The target is an arsenate reductase from Bacteroidota, an enzyme that converts arsenate to arsenite. The site spans its C-terminal helix, the neighboring strands, and an adjoining patch of loops and helices.

Target sequence: MITLLHNPACSKSSCAMDYSLQFPGLAIQTRWYVQDPLSKTELQELVQKLQLPAREIVRITEKDFIAQFGTETLDEETYLDILVQQPQFLQRPILIDGNTAFIGRPPELILDYLSAKAQA

The binder is a nanobody, with three variable loops (CDR1, CDR2 and CDR3) on a supporting framework.

Starting sequence: QVQLVESGGGLVRPGGSLRLSCAASGSDVRKLLMGWYRQAPGKQRELVARISAKGYTDYADSVKGRFTISRDNAKNAVYLQMNSLKPEDTAVYYCNAITLGEDLQQYWGQGTQVTVSS

Modelled complex:
Amino acid sequence: MITLLHNPACSKSSCAMDYSLQFPGLAIQTRWYVQDPLSKTELQELVQKLQLPAREIVRITEKDFIAQFGTETLDEETYLDILVQQPQFLQRPILIDGNTAFIGRPPELILDYLSAKAQA
Amino acid sequence: QVQLVESGGGLVRPGGSLRLSCAASGSDVRKLLMGWYRQAPGKQRELVARISAKGYTDYADSVKGRFTISRDNAKNAVYLQMNSLKPEDTAVYYCNAITLGEDLQQYWGQGTQVTVSS
Repeated sequence: MITLLHNPACSKSSCAMDYSLQFPGLAIQTRWYVQDPLSKTELQELVQKLQLPAREIVRITEKDFIAQFGTETLDEETYLDILVQQPQFLQRPILIDGNTAFIGRPPELILDYLSAKAQA
Repeated sequence: QVQLVESGGGLVRPGGSLRLSCAASGSDVRKLLMGWYRQAPGKQRELVARISAKGYTDYADSVKGRFTISRDNAKNAVYLQMNSLKPEDTAVYYCNAITLGEDLQQYWGQGTQVTVSS
């Protein structure tokens, strides 16, 4: 089971549907993380799977983020608390497959992964 | 299992250049999502550049236009060309690889020090 964290407000929401259509033999579950936000526990697990600090899963260069929180590095817990309360700041897309995850930026990385998975 | 060995770090003056190399073994680089991360003392690890199996690239905003990631399939290696270096680029640079296919696994190299100082 592959989970794809995606944002439905993006015009690229149809791109997430396109991935499922492009790879019908793969079990891909899309999670709309704005409508169905990740809990703090789920975010902690995500950071563990990514093997990256929480800052890497926050859209820290967005104008709205900078207006609210500035540009200074915050501690790990603060980033997670921000994402619990304001899930729109989650970096996207993120692919989760078992005990590992990666940030799918640029989006072509998702296609590379899914193509290799389908051929395996 | 994948093994990653970085090289090419060193001391350089501001405005100078360095080229980092990451030799991979245990898997073909065409089957890896590879990238460079860096960590300065007292700072958190941050993305520098990534290259997909098919050659698509992504860069942190702070290095765009100065750094170039590339891949050499024949040498099974990934490179980071760093130009116009600034003191802010001083860090340990880590090679990272994520395997593609059935067993998604993540690997890190030991890191190579880059110091930009006058």

The structures and all effects on binding described here come from computation, not experiment. Numbering is sequential along each chain and follows no antibody scheme. Each mutant is made from and compared with the reference, meaning the best design so far.

## Mutant 1

Q: Binder Ala53, in CDR2, hydrogen-bonds through its backbone to target Asp112. What does removing its methyl group with A53G do?

A: Predicted binding is about the same, and the starting design remains the reference. Gly53 only grazes Asp112, which suggests that close contact from this position contributes little.

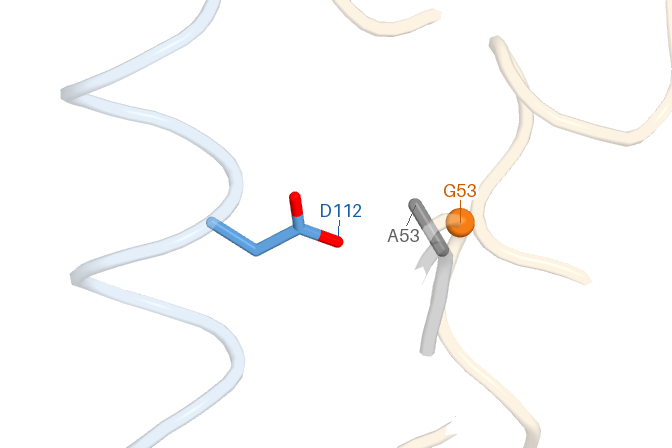
A53G beside target Asp112, with the old side chain in gray, the new in orange and target residues in blue. The close-ups each come from a single predicted structure, whose polar contacts are dashed; the text goes by what most predictions agree on, which may be fewer bonds.

## Mutant 2

Q: Binder Lys54 rests against target Asp112 and forms a backbone hydrogen bond to it. In CDR3, Thr99 has no steady contact, while Leu100 lies on target Tyr113. How do K54L, T99V and L100G fare together?

A: The mutant ranks worse. No reliable binding arrangement emerges, so its contacts are unknown. Losing a positive charge near Asp112 or the nonpolar cover on Tyr113 could each be responsible.

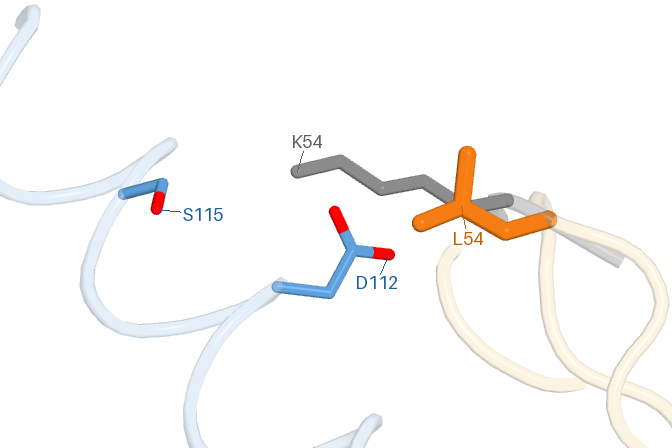
K54L with target Asp112 and Ser115.

## Mutant 3

Q: Binder Ile98, in CDR3, sits against target Phe102. What follows from I98M, which exchanges one hydrophobic side chain for another?

A: Predicted binding is much weaker, and the nanobody cannot be placed with confidence. Hydrophobicity alone seems insufficient: branched isoleucine may fit the aromatic ring in a way that the longer, more flexible methionine does not.

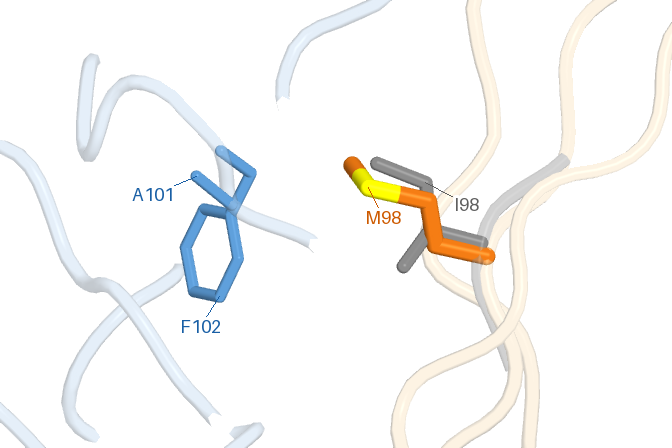
I98M with target Ala101 and Phe102.

## Mutant 4

Q: Binder Lys54 meets target Asp112 through packing and a backbone hydrogen bond. What is the effect of K54R, which keeps the positive charge?

A: Predicted affinity is higher, and this mutant becomes the reference. Arg54 forms a salt bridge with Asp112. Its longer reach and broad guanidinium group probably engage the carboxylate more readily than lysine's amine does.

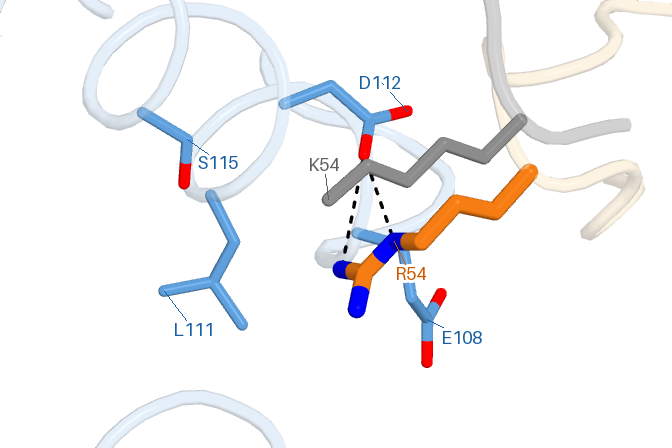
K54R with target Glu108, Leu111, Asp112 and Ser115.

## Mutant 5

Q: Binder Asp58, in CDR2, touches target Arg105 and Pro106 and forms a salt bridge with that arginine. How does D58W compare?

A: The calculation disfavors it. Trp58 touches the same residues but cannot form the salt bridge, and its larger surface apparently fails to repay the lost charge pairing.

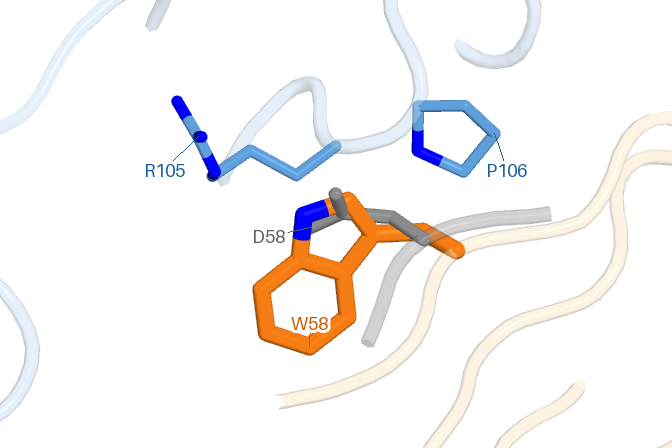
D58W with target Arg105 and Pro106.

## Mutant 6

Q: Binder Ser52 contacts target Leu109 and hydrogen-bonds to Asp112. Binder Gly101 skims target Ala116, Lys117 and Ala120. Binder Leu104 lies against target Thr100, Phe102 and Tyr113, with a backbone hydrogen bond to the threonine. What happens with S52V, G101E and L104Q?

A: Together they are predicted to diminish binding sharply, and the modelled complex is uncertain. Valine removes a hydrogen-bonding hydroxyl, glutamate adds bulk and charge, and glutamine puts a polar group against aromatic rings. Any of these might contribute.

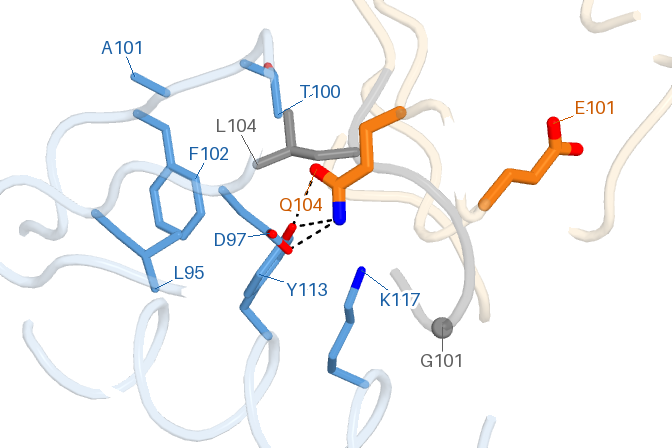
L104Q and G101E with target residues including Thr100, Phe102, Tyr113 and Lys117.

## Mutant 7

Q: Binder Gly101 makes only glancing contact with target Ala116, Lys117 and Ala120. What does the small substitution G101S do alone?

A: It ranks far worse. Ser101 merely brushes target Tyr113, and such light contacts do not explain so large a change. Glycine may allow a CDR3 backbone shape that is harder to adopt with a side chain.

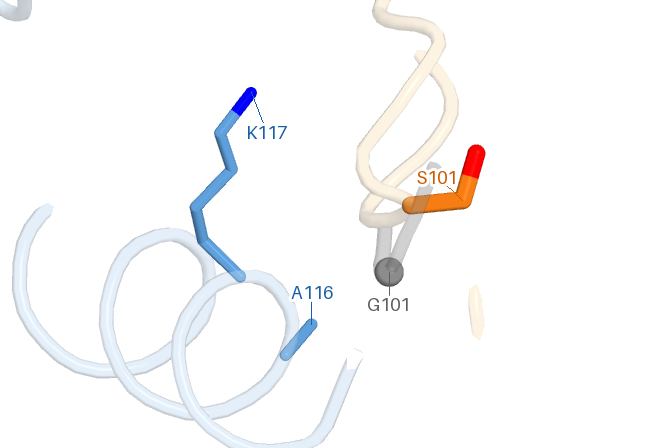
G101S with target Ala116 and Lys117.

## Mutant 8

Q: Binder Leu100 leans on Tyr113 and Ala116 in the target's C-terminal helix. What comes of shortening it with L100V?

A: Predicted affinity is lower. Val100 keeps both partners, but CDR2 contacts shift: binder Arg54 gains packing against target Asp112, binder Ala53 loses it, and binder Asp58 loses its salt bridge. The cost may lie in this wider adjustment.

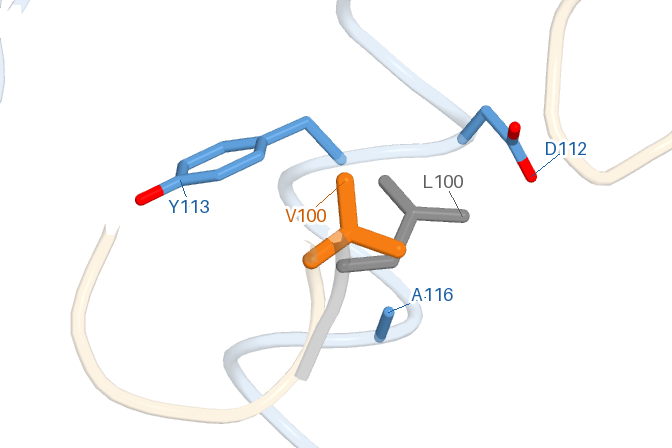
L100V with target Asp112, Tyr113 and Ala116.

## Mutant 9

Q: Binder Gly101 lies at the end of that helix, just reaching target Ala116, Lys117 and Ala120. How does G101R fare?

A: It is strongly disfavored by the calculation, with no dependable placement of the binder. Repulsion from Lys117 is possible, but neutral serine is also costly, so losing glycine's small size or flexibility is the likelier common cause.

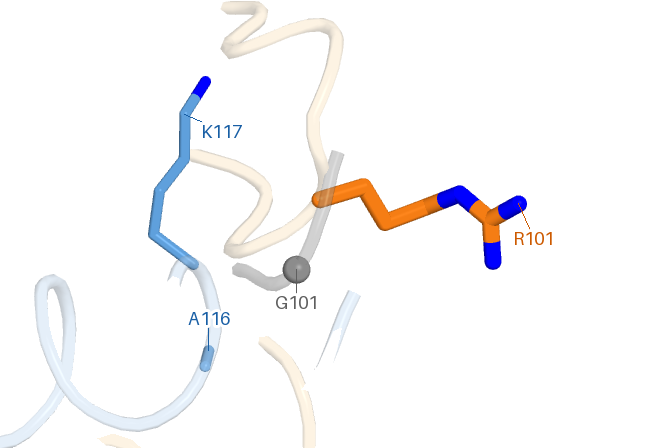
G101R with target Ala116 and Lys117.

## Mutant 10

Q: Binder Ser52 hydrogen-bonds to target Asp112, binder Asp58 pairs with target Arg105, and binder Leu100 covers target Tyr113 and Ala116. What results from S52R, D58G and L100E?

A: Predicted binding is far weaker, and the new contacts cannot be assigned reliably. Crowding at position 52, the missing salt bridge and a charge on a nonpolar patch are all plausible causes that this mutant cannot separate.

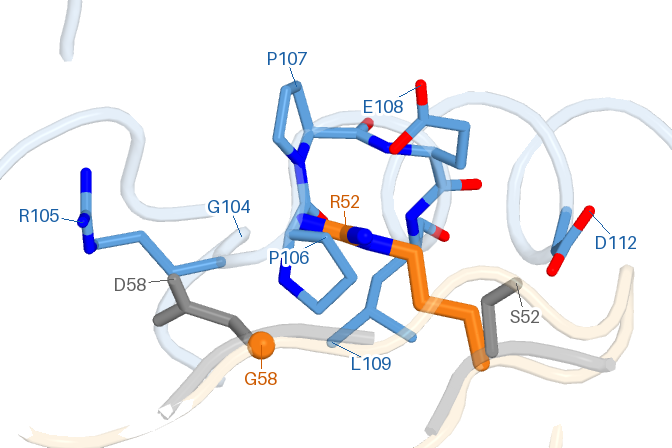
S52R and D58G, overlaid on the earlier design's pose, with target residues including Arg105, Pro106, Leu109 and Asp112.

## Mutant 11

Q: Binder Ile51, in CDR2, scarcely reaches target Leu109. What does introducing a charge with I51D do?

A: Predicted affinity is essentially unchanged, and the reference keeps isoleucine. Asp51 is just as peripheral, which may explain the tolerance, although binder Ala53 loses its packing against target Asp112.

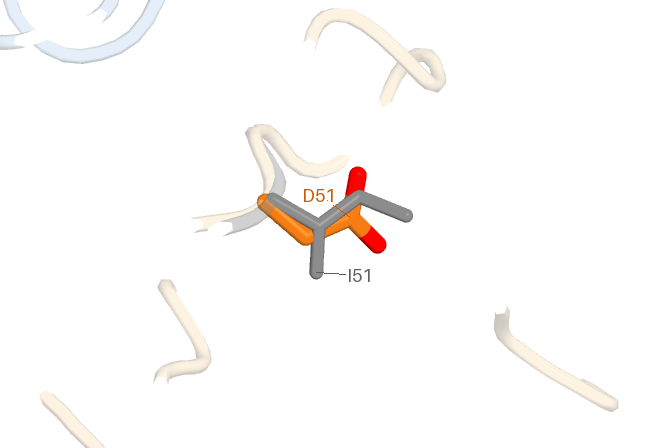
I51D, with no target residue near enough to draw.

## Mutant 12

Q: I51T gives the same binder residue, in faint contact with target Leu109, a smaller, polar, branched side chain. How does it compare?

A: This mutant ranks worse. Thr51 still hardly meets Leu109, while packing against target Asp112 passes from binder Ala53 to Arg54. The contacts do not explain why threonine costs more than aspartate.

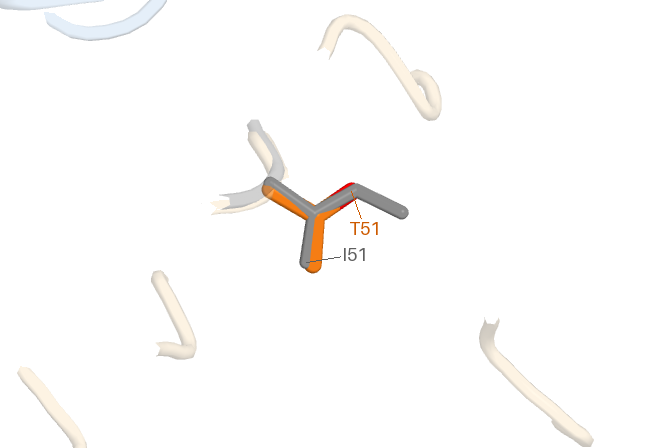
I51T, with no target residue close enough to show.

## Mutant 13

Q: Binder Leu104 nestles against target Thr100, Phe102 and Tyr113, its backbone hydrogen-bonded to the threonine. What is the effect of L104D?

A: Predicted affinity is much lower, and no trustworthy pose is found. A carboxylate is probably expensive to bury against these aromatic rings, and nearby target Asp97 may repel it.

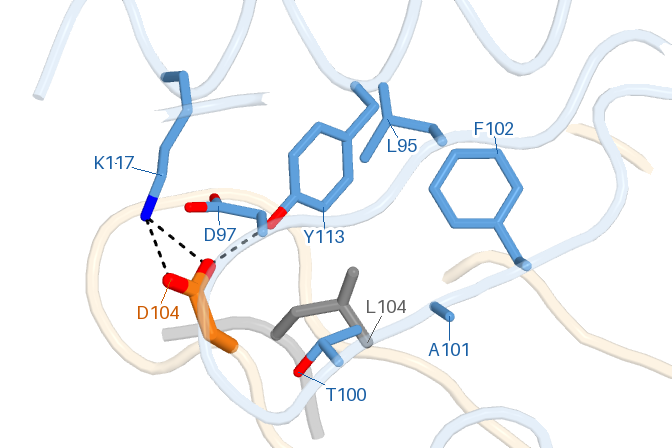
L104D with target residues including Asp97, Thr100, Phe102 and Tyr113.

## Mutant 14

Q: Binder Leu32, in CDR1, has no steady target contact. Binder Leu100 touches target Tyr113 and Ala116, and binder Leu104 touches target Thr100, Phe102 and Tyr113. What happens when L32A, L100V and L104A shrink all three?

A: The combination is predicted to boost binding greatly and becomes the reference, with Arg54 retained. Ala32 still lacks a steady partner, while Val100 adds target Lys117 to its contacts. Ala104 trades target Phe102 for Asp97, keeping Tyr113 and the backbone bond to Thr100.

Elsewhere, binder Lys31 gains packing against target Ala116, as do binder Ser52 and Arg54 against target Asp112. Binder Ala53 loses its packing there, and binder Leu47 loses a backbone bond to target Glu56.

Smaller side chains may let the loops settle more closely onto the helix. No single substitution can take the credit, and since L100V alone is disfavored, its companions evidently either outweigh or alter its effect.

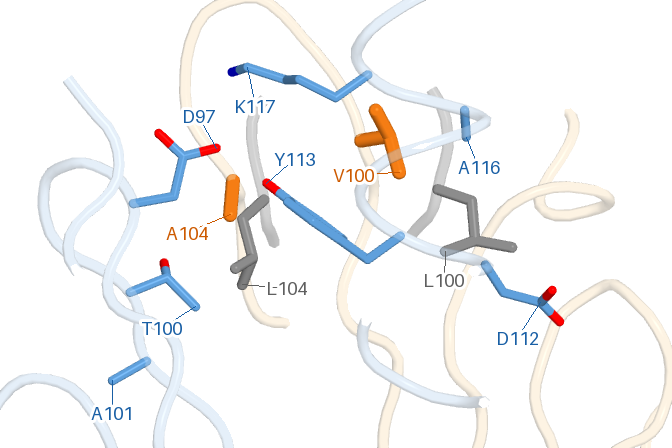
L104A and L100V with target residues including Asp97, Thr100, Tyr113, Ala116 and Lys117.

## Mutant 15

Q: Binder Arg54 forms a salt bridge with target Asp112, and binder Tyr56 rests on target Glu108. Binder Asp103 touches target Gly98, near the like charge of target Asp97. What do R54K, Y56F and D103S do?

A: The mutant ranks about the same, so the reference stands. Lys54 loses the salt bridge but keeps its packing and backbone bond, and Phe56 still meets Glu108. Ser103 only brushes target Asp97, Gly98 and Lys117. Relief of repulsion may offset the lost bridge, or each effect may simply be small.

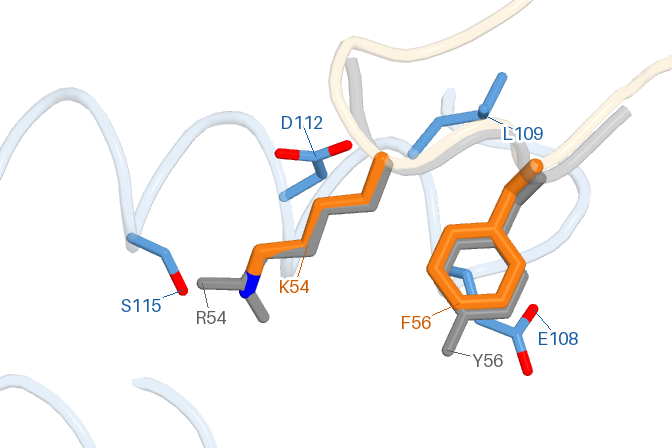
R54K and Y56F with target Glu108, Leu109, Asp112 and Ser115.

## Mutant 16

Q: Binder Lys31 contacts target Ala116, and binder Gly101 now makes a backbone hydrogen bond to target Lys117. Binder Ala104 fits against target Asp97, Thr100 and Tyr113. How do K31H, G101D and A104S fare?

A: Predicted binding is weaker. His31 and Asp101 preserve the old contacts. Ser104 still touches Asp97 and hydrogen-bonds to Tyr113, but loses both packing and backbone bonding to target Thr100. Binder Ile98 also leaves that threonine, and binder Val100 leaves Lys117. A looser hold on the target strand may be the cost, even though binder Asp103 no longer sits close to Asp97.

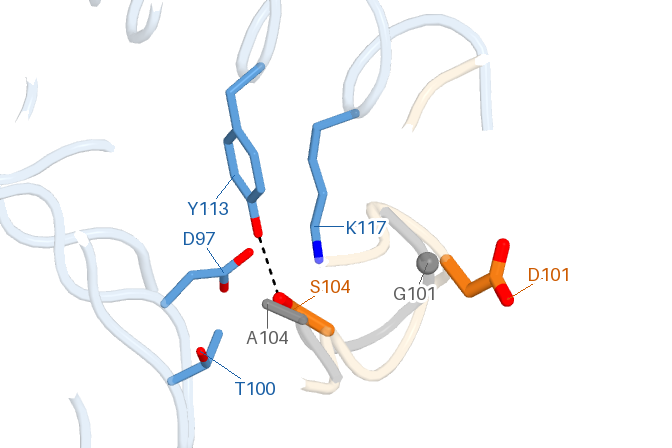
A104S and G101D with target Asp97, Thr100, Tyr113 and Lys117.

## Mutant 17

Q: Binder Leu33, in CDR1, presses against target Phe102 and Leu109. What does moving its branch point with L33I do?

A: The substitution is predicted to diminish binding. Ile33 keeps both partners and adds target Tyr113, binder Lys31 gains a hydrogen bond to target Gln119, and binder Arg50 reaches Leu109. However, binder Ile98 loses target Thr100, and binder Gln106 loses its bond to the backbone of target Lys49. The gains along the helix may come at the expense of fit elsewhere.

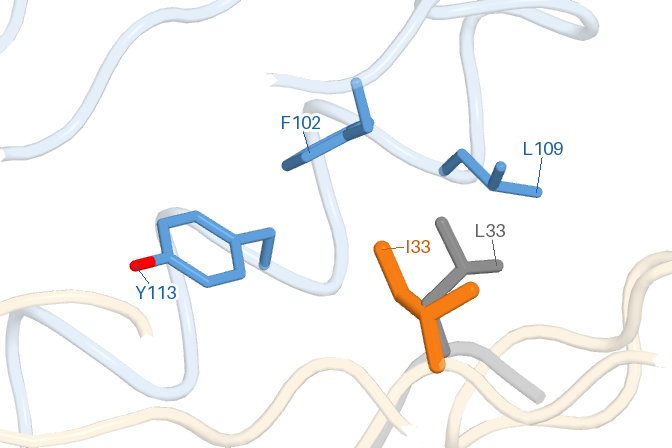
L33I with target Phe102, Leu109 and Tyr113.

## What the predictions favor

The best design is mutant 14, which carries L32A, K54R, L100V and L104A and ranks far better than the start.

Final sequence: QVQLVESGGGLVRPGGSLRLSCAASGSDVRKALMGWYRQAPGKQRELVARISARGYTDYADSVKGRFTISRDNAKNAVYLQMNSLKPEDTAVYYCNAITVGEDAQQYWGQGTQVTVSS

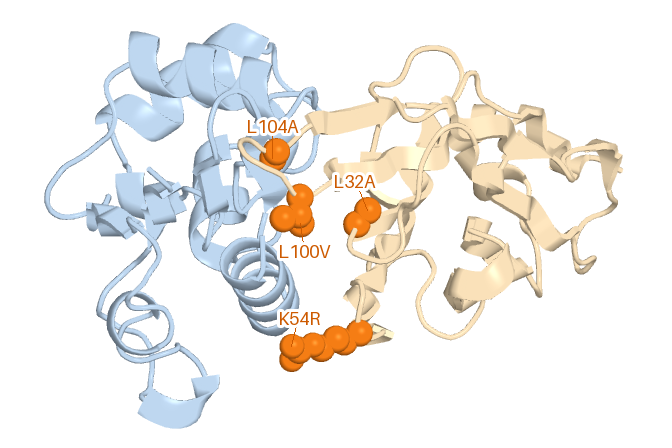
The whole final complex, with the target in pale blue, the binder in pale orange and side chains that differ from the start as orange spheres.

At the center of this confidently modelled interface, the predictions favor hydrophobic side chains of particular shapes: binder Leu33 and Ile98 against target Phe102. At target Asp112, they favor a small hydrogen-bond donor at binder position 52 and arginine at 54, although lysine there ranks similarly in one combination. Near target Arg105, binder Asp58 is preferred to tryptophan.

In CDR3, they favor glycine at 101 and compact nonpolar residues at 100 and 104, taken together with Ala32 in CDR1. Backbone hydrogen bonds tie CDR3 to target Thr100 and Lys117. Binder Tyr37, Gln44, Gln106 and Trp108 cover the patch around target Gln51, Leu52 and Pro53, though no mutant tests them.

The predictions argue against adding a side chain at binder position 101 or an acid at 104 and, less certainly, against other polar groups at 100 or 104. They also caution against assuming that one hydrophobic residue can stand in for another beside target Phe102.